The surface this nanobody covers on its target, a PilZ domain-containing protein from Bacillaceae, is a patch of β-strands and adjoining loops. It takes in a stretch containing two prolines, a loop with a methionine beside an aspartate, and a serine-rich turn between strands. All structures and binding effects here are computed, with no experimental measurements behind them.

Target sequence: MRYKREEAFRFQFRTPLEATVKIIHLNRKKQETPSFPAAIMDISPNGTKFKSPMDIAIDENQYLMEISFNLDEKSIRMLGEPVWKKSVGSHSIYGFNGLEDEQTRCEIIQALKEYSKKLYHDLKTKQ

Starting nanobody: EVQLVESGGGLVQAGGSLRLSCVASGITISNRTMAWYRQPPGNERDWVATIQTRGTSYADSVKGRFTVSRDNAKNTLYLQMNSLEPEDTATYYCWDFDDQIWGQGTLVTVSS

In silico complex, binder last:
């Protein structure tokens, strides 16, 4: 795994990272929905690209969602909106734009640095 | 007017099989995203399986053992559960993701 300074802090996972998604608002109305599965394909401080078996009608509705995942031992929750969708087999891939303050973006950058450091060490030491 | 009604739950020994049914009325399920969830006693509802027009998907804990399908003529969603384990004990719900509609649930108890 590698980052380039010019491309900002977009991190691509070799194996998509397990996550869960919960709808917080649907058309500005609070929702109490169960979480559903997702897998993060890449992440930056400003959002994620994730796949999910759920086919969300993002063109017809406005969603506020919370995506939850662990980077190493750090739990992260990102509020945001799905902004595009592509259908792939039995799944859909979503572009997710985070509604982040500066503190949250800094936490994501730190977690990504720690995660990539551990991943590189693990690849070097595995038999 | 829109209803999902699950049935087929019951008591079964570990290693056994059950087929759950979810009969829909007031909607046509053939082109919808439908899902099965389960709620173990004292826990949150967990995703089990999804069926949509492009295929099916399963939670890792049930993959290879459970099969979701539908019969469009009967407007019925099915969950075939094989090789049942005590950890599969739960109330099973079908869910219409598009309209956010749940059934009433059907209890599955798997004894050791």
């Amino acid at each position: 795994m590698r980052y380039k300074r010019e491309e900002a802090f977009r991190f691509q996972f070799r194996t998509p990272l397990e996550a869960t998604v919960k709808i917080i608002h649907l058309n500005r109305k609070k929702q109490e929905t169960p979480s559903f599965p997702a897998a993060i394909m890449d992440i930056s401080p400003n959002g994620t690209k994730f796949k999910s078996p759920m086919d969300i009608a993002i063109d017809e509705n406005q969603y506020l969602m919370e995506i939850s995942f662990n980077l190493d031992e750090k739990s992260i929750r990102m509020l945001g909106e799905p902004v595009w969708k592509k259908s792939v087999g039995s799944h859909s891939i979503y572009g997710f734009n985070g509604l982040e303050d500066e503190q949250t973006r800094c936490e994501i950058i730190q977690a990504l640095k720690e995660y990539s450091k551990k991943l590189y060490h693990d690849l070097k030491t595995k038999q | 007017e829109v209803q999902l009604v699950e049935s087929g739950g019951g008591l079964v020994q570990a290693g056994g099989s059950l087929r759950l049914s979810c009969v829909a009325s007031g909607i046509t399920i053939s082109n919808r995203t439908m899902a099965w969830y389960r709620q173990p006693p004292g826990n949150e509802r967990d995703w089990v399986a999804t069926i949509q027009t492009r295929g099916t998907s399963y939670a890792d804990s049930v993959k290879g053992r459970f099969t979701v399908s539908r019969d469009n003529a009967k407007n019925t969603l099915y969950l075939q559960m094989n090789s049942l384990e005590p950890e599969d004990t739960a109330t099973y719900y079908c869910w219409d993701f598009d309209d956010q509609i749940w059934g009433q649930g059907t209890l599955v108890t798997v004894s050791s």

Numbering runs sequentially along each chain, without an antibody scheme, and all mutations are in the binder. Initially, binder Y37, W95 and W102 gather around target P34, while binder W47 lies against target P37 and P53. F97 in CDR3 rests on target M54 and I56, and CDR2 hydrogen bonds to the target's S87–S92 turn.

The first mutant pairs R54K in CDR2 with D98E in CDR3, and predicted affinity decreases. Binder R54 normally lies against target S87 and hydrogen bonds to S92 and the backbone of G89 and H91, whereas binder D98 only grazes target D55. The mutant cannot be placed reliably. Lysine probably cannot reproduce arginine's spread of hydrogen bonds, though either mutation could be responsible.

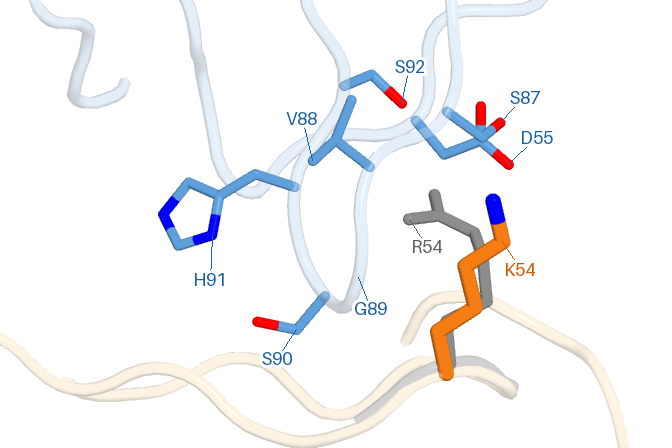
R54K laid onto the earlier pose near target S87–S92, with the old side chain gray, the new one orange and target residues blue. The close-ups each come from a single predicted structure, whose polar contacts are dashed; the discussion ignores those that don't recur across predictions.

With G55R in CDR2, predicted affinity is essentially unchanged. The glycine only brushes target S90, while the arginine meets target D55 and hydrogen bonds to S92. However, the pose shifts, costing binder Q52 and R54 some of their hold on the turn. Gains and losses seem to cancel, and the starting design stays.

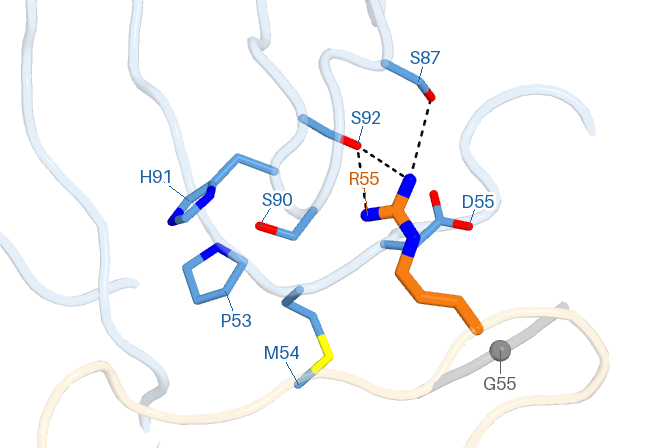
G55R near target D55, S90 and S92, with the old binder laid onto the new pose.

R54I alone decreases predicted affinity. No dependable pose emerges, but isoleucine's branched hydrocarbon cannot hydrogen bond, which suggests that the arginine's polar contacts with the turn matter.

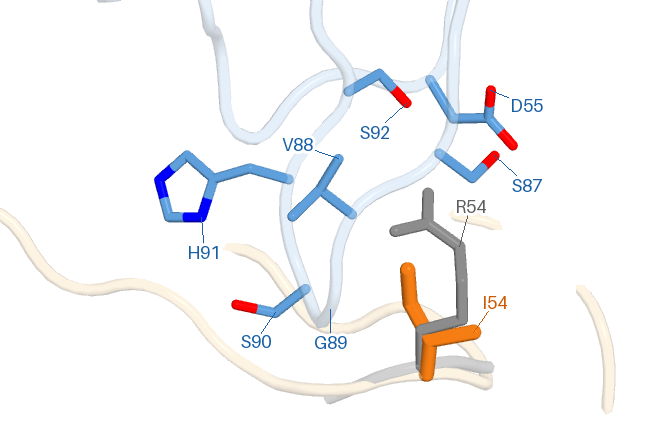
R54I laid onto the earlier pose, beside target D55 and S87–S92.

Predicted affinity also decreases when R54E is combined with G55N. Again the binding geometry is uncertain. Glutamate would replace a hydrogen bond donor with a negative charge near target D55, a plausible penalty, although the asparagine may contribute.

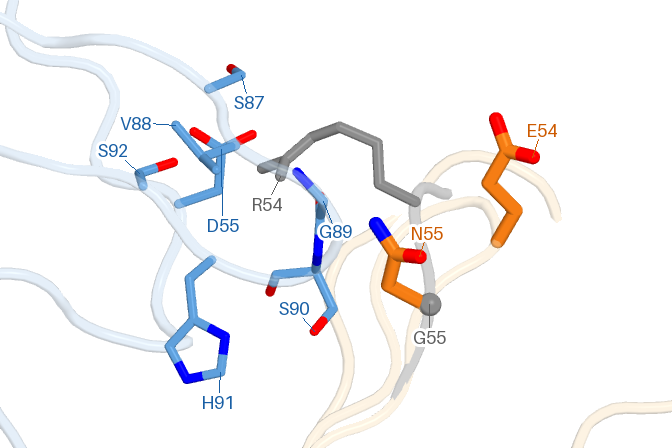
R54E and G55N laid onto the earlier pose, near target D55 and S87–S92.

T33Q, in CDR1, brings a large increase in predicted affinity. The threonine hardly reaches target M54 and D55, while glutamine settles against both and hydrogen bonds to the D55 backbone. Its extra length appears to carry an amide to just the distance this loop requires. Binder Q100 also gains contact with target Q31, although binder F97 loses target M54. This becomes the best design so far.

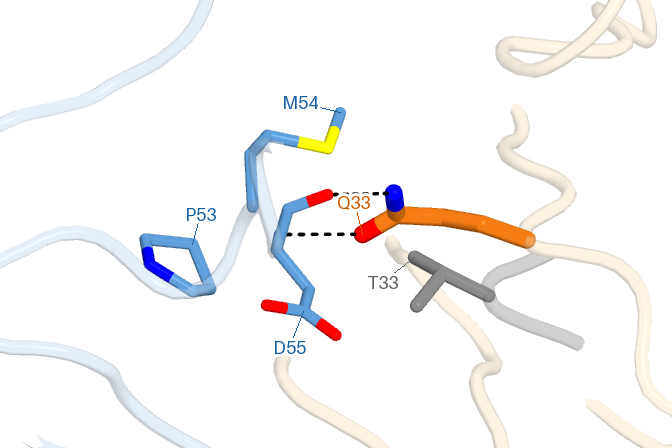
T33Q beside target P53, M54 and D55.

Adding A35T, at the end of CDR1, increases predicted affinity again. Both alanine and threonine merely skim target M54, so direct contacts do not explain the gain. Binder F97 regains its contact with that methionine, hinting at an indirect effect on neighbouring side chains. Both T33Q and A35T are carried forward.

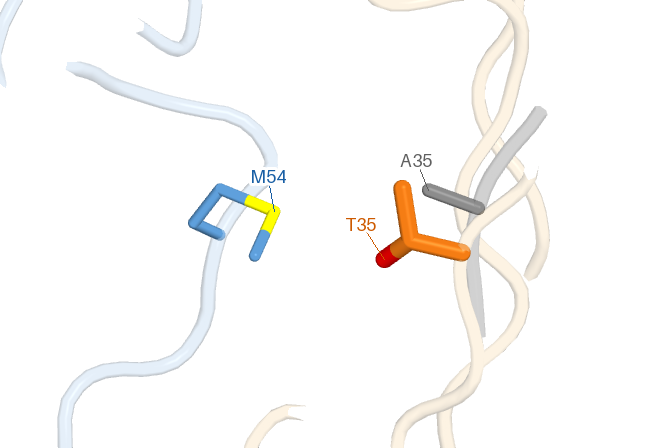
A35T next to target M54.

On this background, G55L in CDR2 with Q100Y in CDR3 sharply decreases predicted affinity. Each new side chain touches more: leucine meets target G89 and S90, and tyrosine meets target T33 as well as Q31. Yet binder Q52 loses its bond to the target S90 backbone, and binder R54 loses both target S87 and a salt bridge to D55 that it makes in the best design so far. The added bulk seems a poor trade for these contacts.

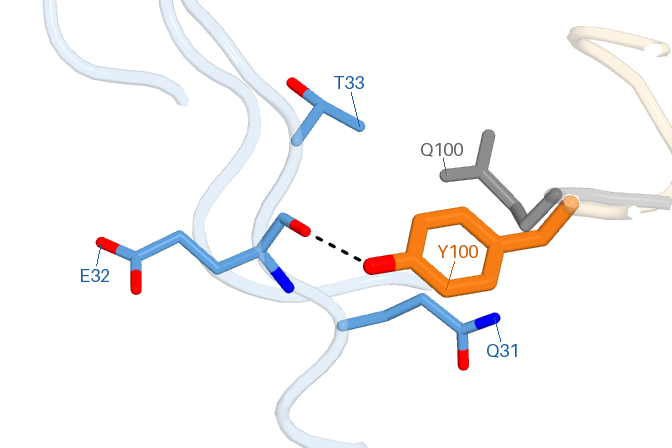
Q100Y alongside target Q31, E32 and T33.

Q33R produces a large decrease in predicted affinity. The glutamine's fit against target M54 and D55 gives way to a complex that cannot be modelled confidently. A nearby aspartate makes a positive charge tempting, but arginine may be too long to preserve the backbone hydrogen bond.

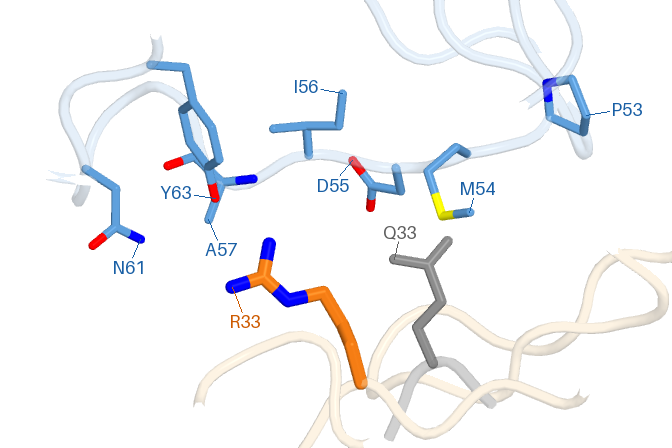
Q33R with target P53, M54, D55, I56 and Y63.

When Q33T restores the original threonine, predicted affinity decreases steeply. The shorter side chain finds no lasting contact and the pose shifts. Binder Y37 and W47 pick up interactions, but binder Q52 and R54 lose bonds to the turn. The glutamine thus appears to help position the whole nanobody, even with A35T present.

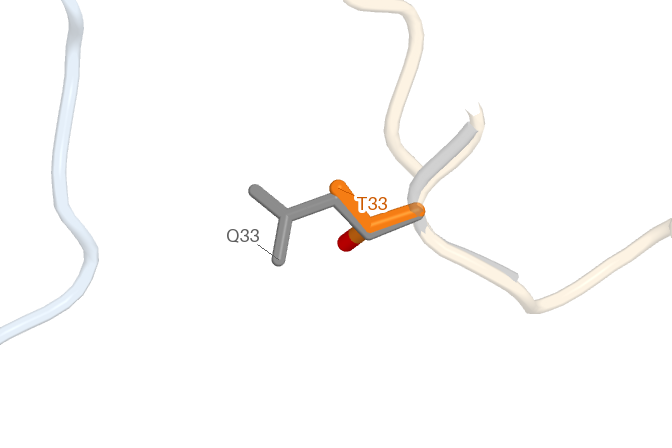
Q33T with the old binder laid onto the new pose and no target residue close enough to draw.

For the CDR2 pair R54Y and G55A, the decrease in predicted affinity is large. Alanine rests on target S90, but tyrosine makes no persistent contact in place of the arginine's salt bridge and hydrogen bonds. Binder Q52 also lets go of the target S90 backbone. Losing arginine is the likelier cause, given R54I, though this pair does not isolate it.

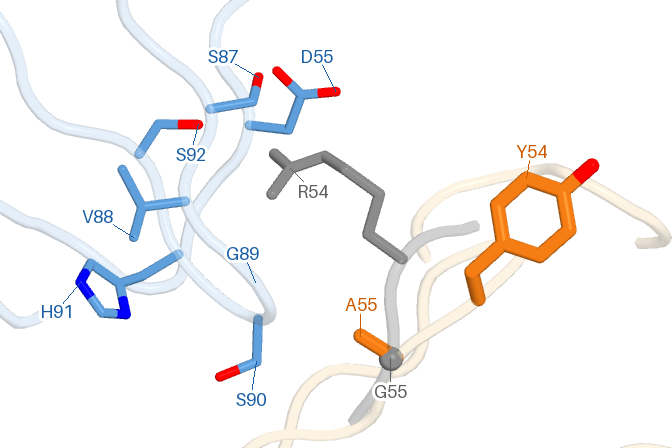
R54Y and G55A by target D55 and S87–S92.

Combining Q33G in CDR1 with T56I in CDR2 greatly decreases predicted affinity. Glycine has no side chain to reach target M54 and D55, and isoleucine loses the threonine's faint touch on target S90. Binder T50, R54 and S57 each shed a contact too, consistent with a wider loosening.

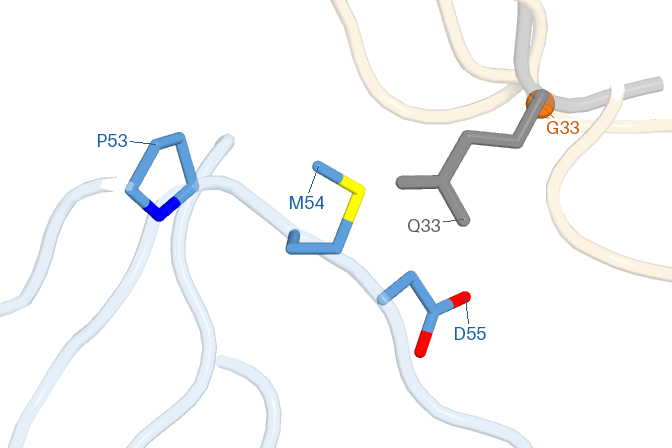
Q33G opposite target P53, M54 and D55.

In CDR3, Q100D decreases predicted affinity by a wide margin. Aspartate keeps the glutamine's contact with target Q31 and even adds a hydrogen bond, so the contacts leave this unexplained. The cost of stripping water from a short, charged side chain is one possibility.

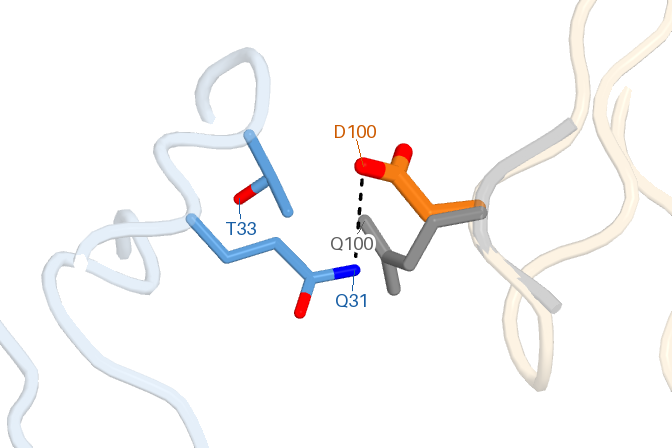
Q100D near target Q31 and T33.

With Q33K, predicted affinity decreases strongly. No trustworthy pose replaces the one in which glutamine holds target M54 and D55. Lysine has reach but no amide, and the mutants tried here together suggest that both glutamine's length and its neutral polar tip matter.

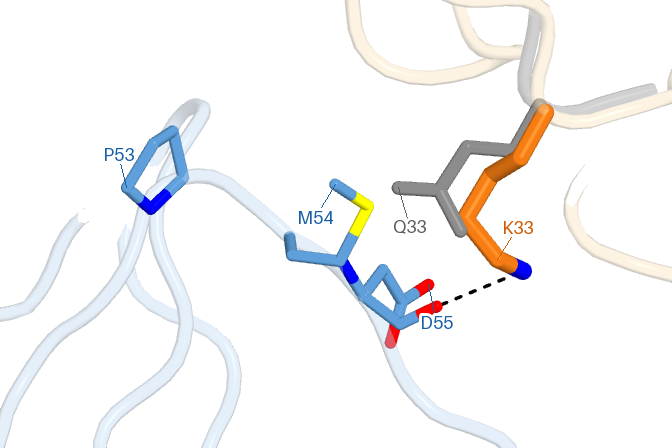
Q33K beside target P53, M54 and D55.

The next mutant joins T50V in CDR2 to Q100R in CDR3, and predicted affinity increases. Valine sits on target M54 as threonine does, but swaps a hydroxyl for a methyl, which should suit methionine. Arginine keeps the contact with target Q31 and adds a hydrogen bond, though Q100D shows that such a bond alone is insufficient. Binder W47 now also reaches target F36 and M54, and binder R54 reaches target S90. Neither mutation can be credited separately, and both enter the best design so far.

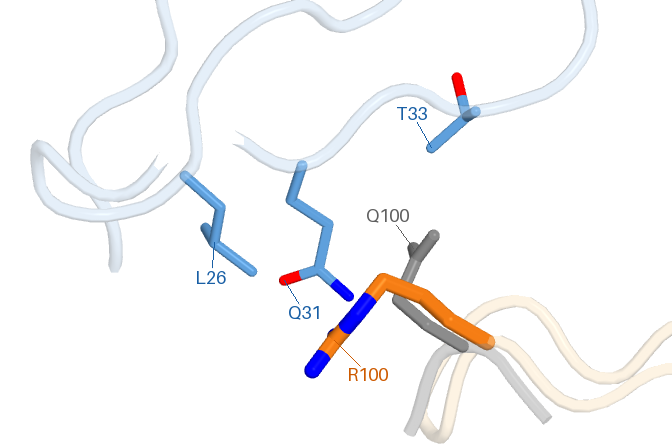
Q100R with target L26, Q31 and T33.

From there, V50W causes a steep decrease in predicted affinity. Where valine touches only target M54, tryptophan also spreads over F36, P37 and P53 and hydrogen bonds to the P53 backbone. Meanwhile binder W47 loses target F36 and P53, and binder Q33 loses target M54. The large ring probably crowds out well-placed neighbours.

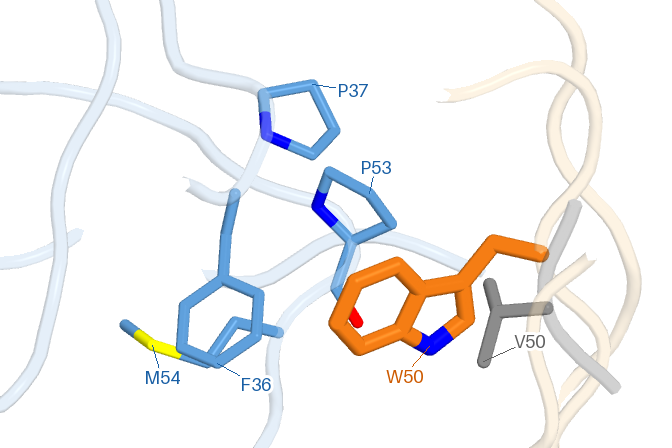
V50W among target F36, P37, P53 and M54.

F97G, in CDR3, decreases predicted affinity. The phenyl ring covers target I23, M54 and I56, whereas glycine keeps no stable contact, presumably leaving this hydrophobic patch more exposed. Binder D60 also comes near target E18, a potentially repulsive pairing.

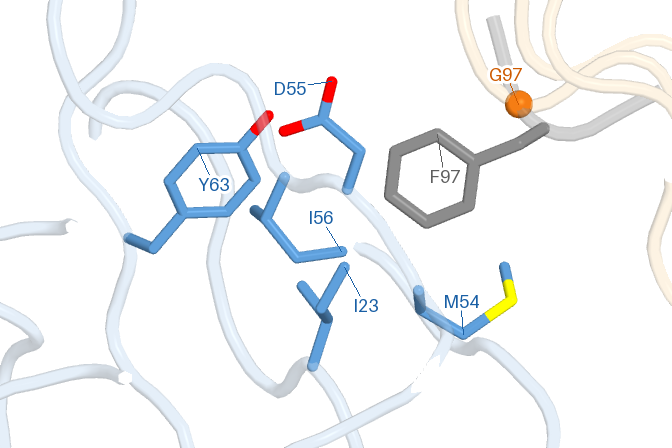
F97G by target I23, M54, D55, I56 and Y63.

The best design overall carries T33Q, A35T, T50V and Q100R. Its interface is confidently modelled, and its predicted affinity is far above that of the start.

Final nanobody: EVQLVESGGGLVQAGGSLRLSCVASGITISNRQMTWYRQPPGNERDWVAVIQTRGTSYADSVKGRFTVSRDNAKNTLYLQMNSLEPEDTATYYCWDFDDRIWGQGTLVTVSS

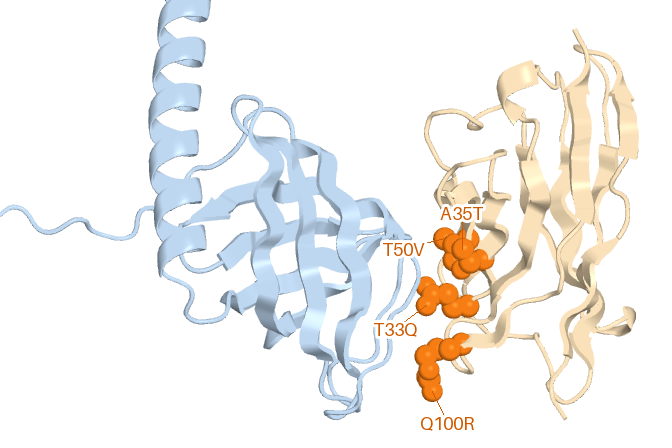
The whole final complex, with the target pale blue, the binder pale orange and side chains that differ from the start as orange spheres.

The predictions favor a binder that surrounds target M54 with nonpolar contacts and hydrogen bonds to the backbone nearby. That means glutamine at binder position 33, reaching the target D55 backbone, and arginine at binder position 54, linking that aspartate to the S87–S92 turn. A compact side chain at binder position 50 and the ring of binder F97 cover the methionine, while binder Y37, W47, W95 and W102 lie along target P34–P37. Threonine is favored at binder position 35, perhaps indirectly, and binder V50 and R100 are supported only as a pair.

In the binder, the predictions argue against replacing R54, shortening Q33 or making it basic, putting a bulky ring at 50, placing aspartate at 100, or removing the ring at 97. Extra contacts are not expected to help when they displace the ones that already hold these target loops.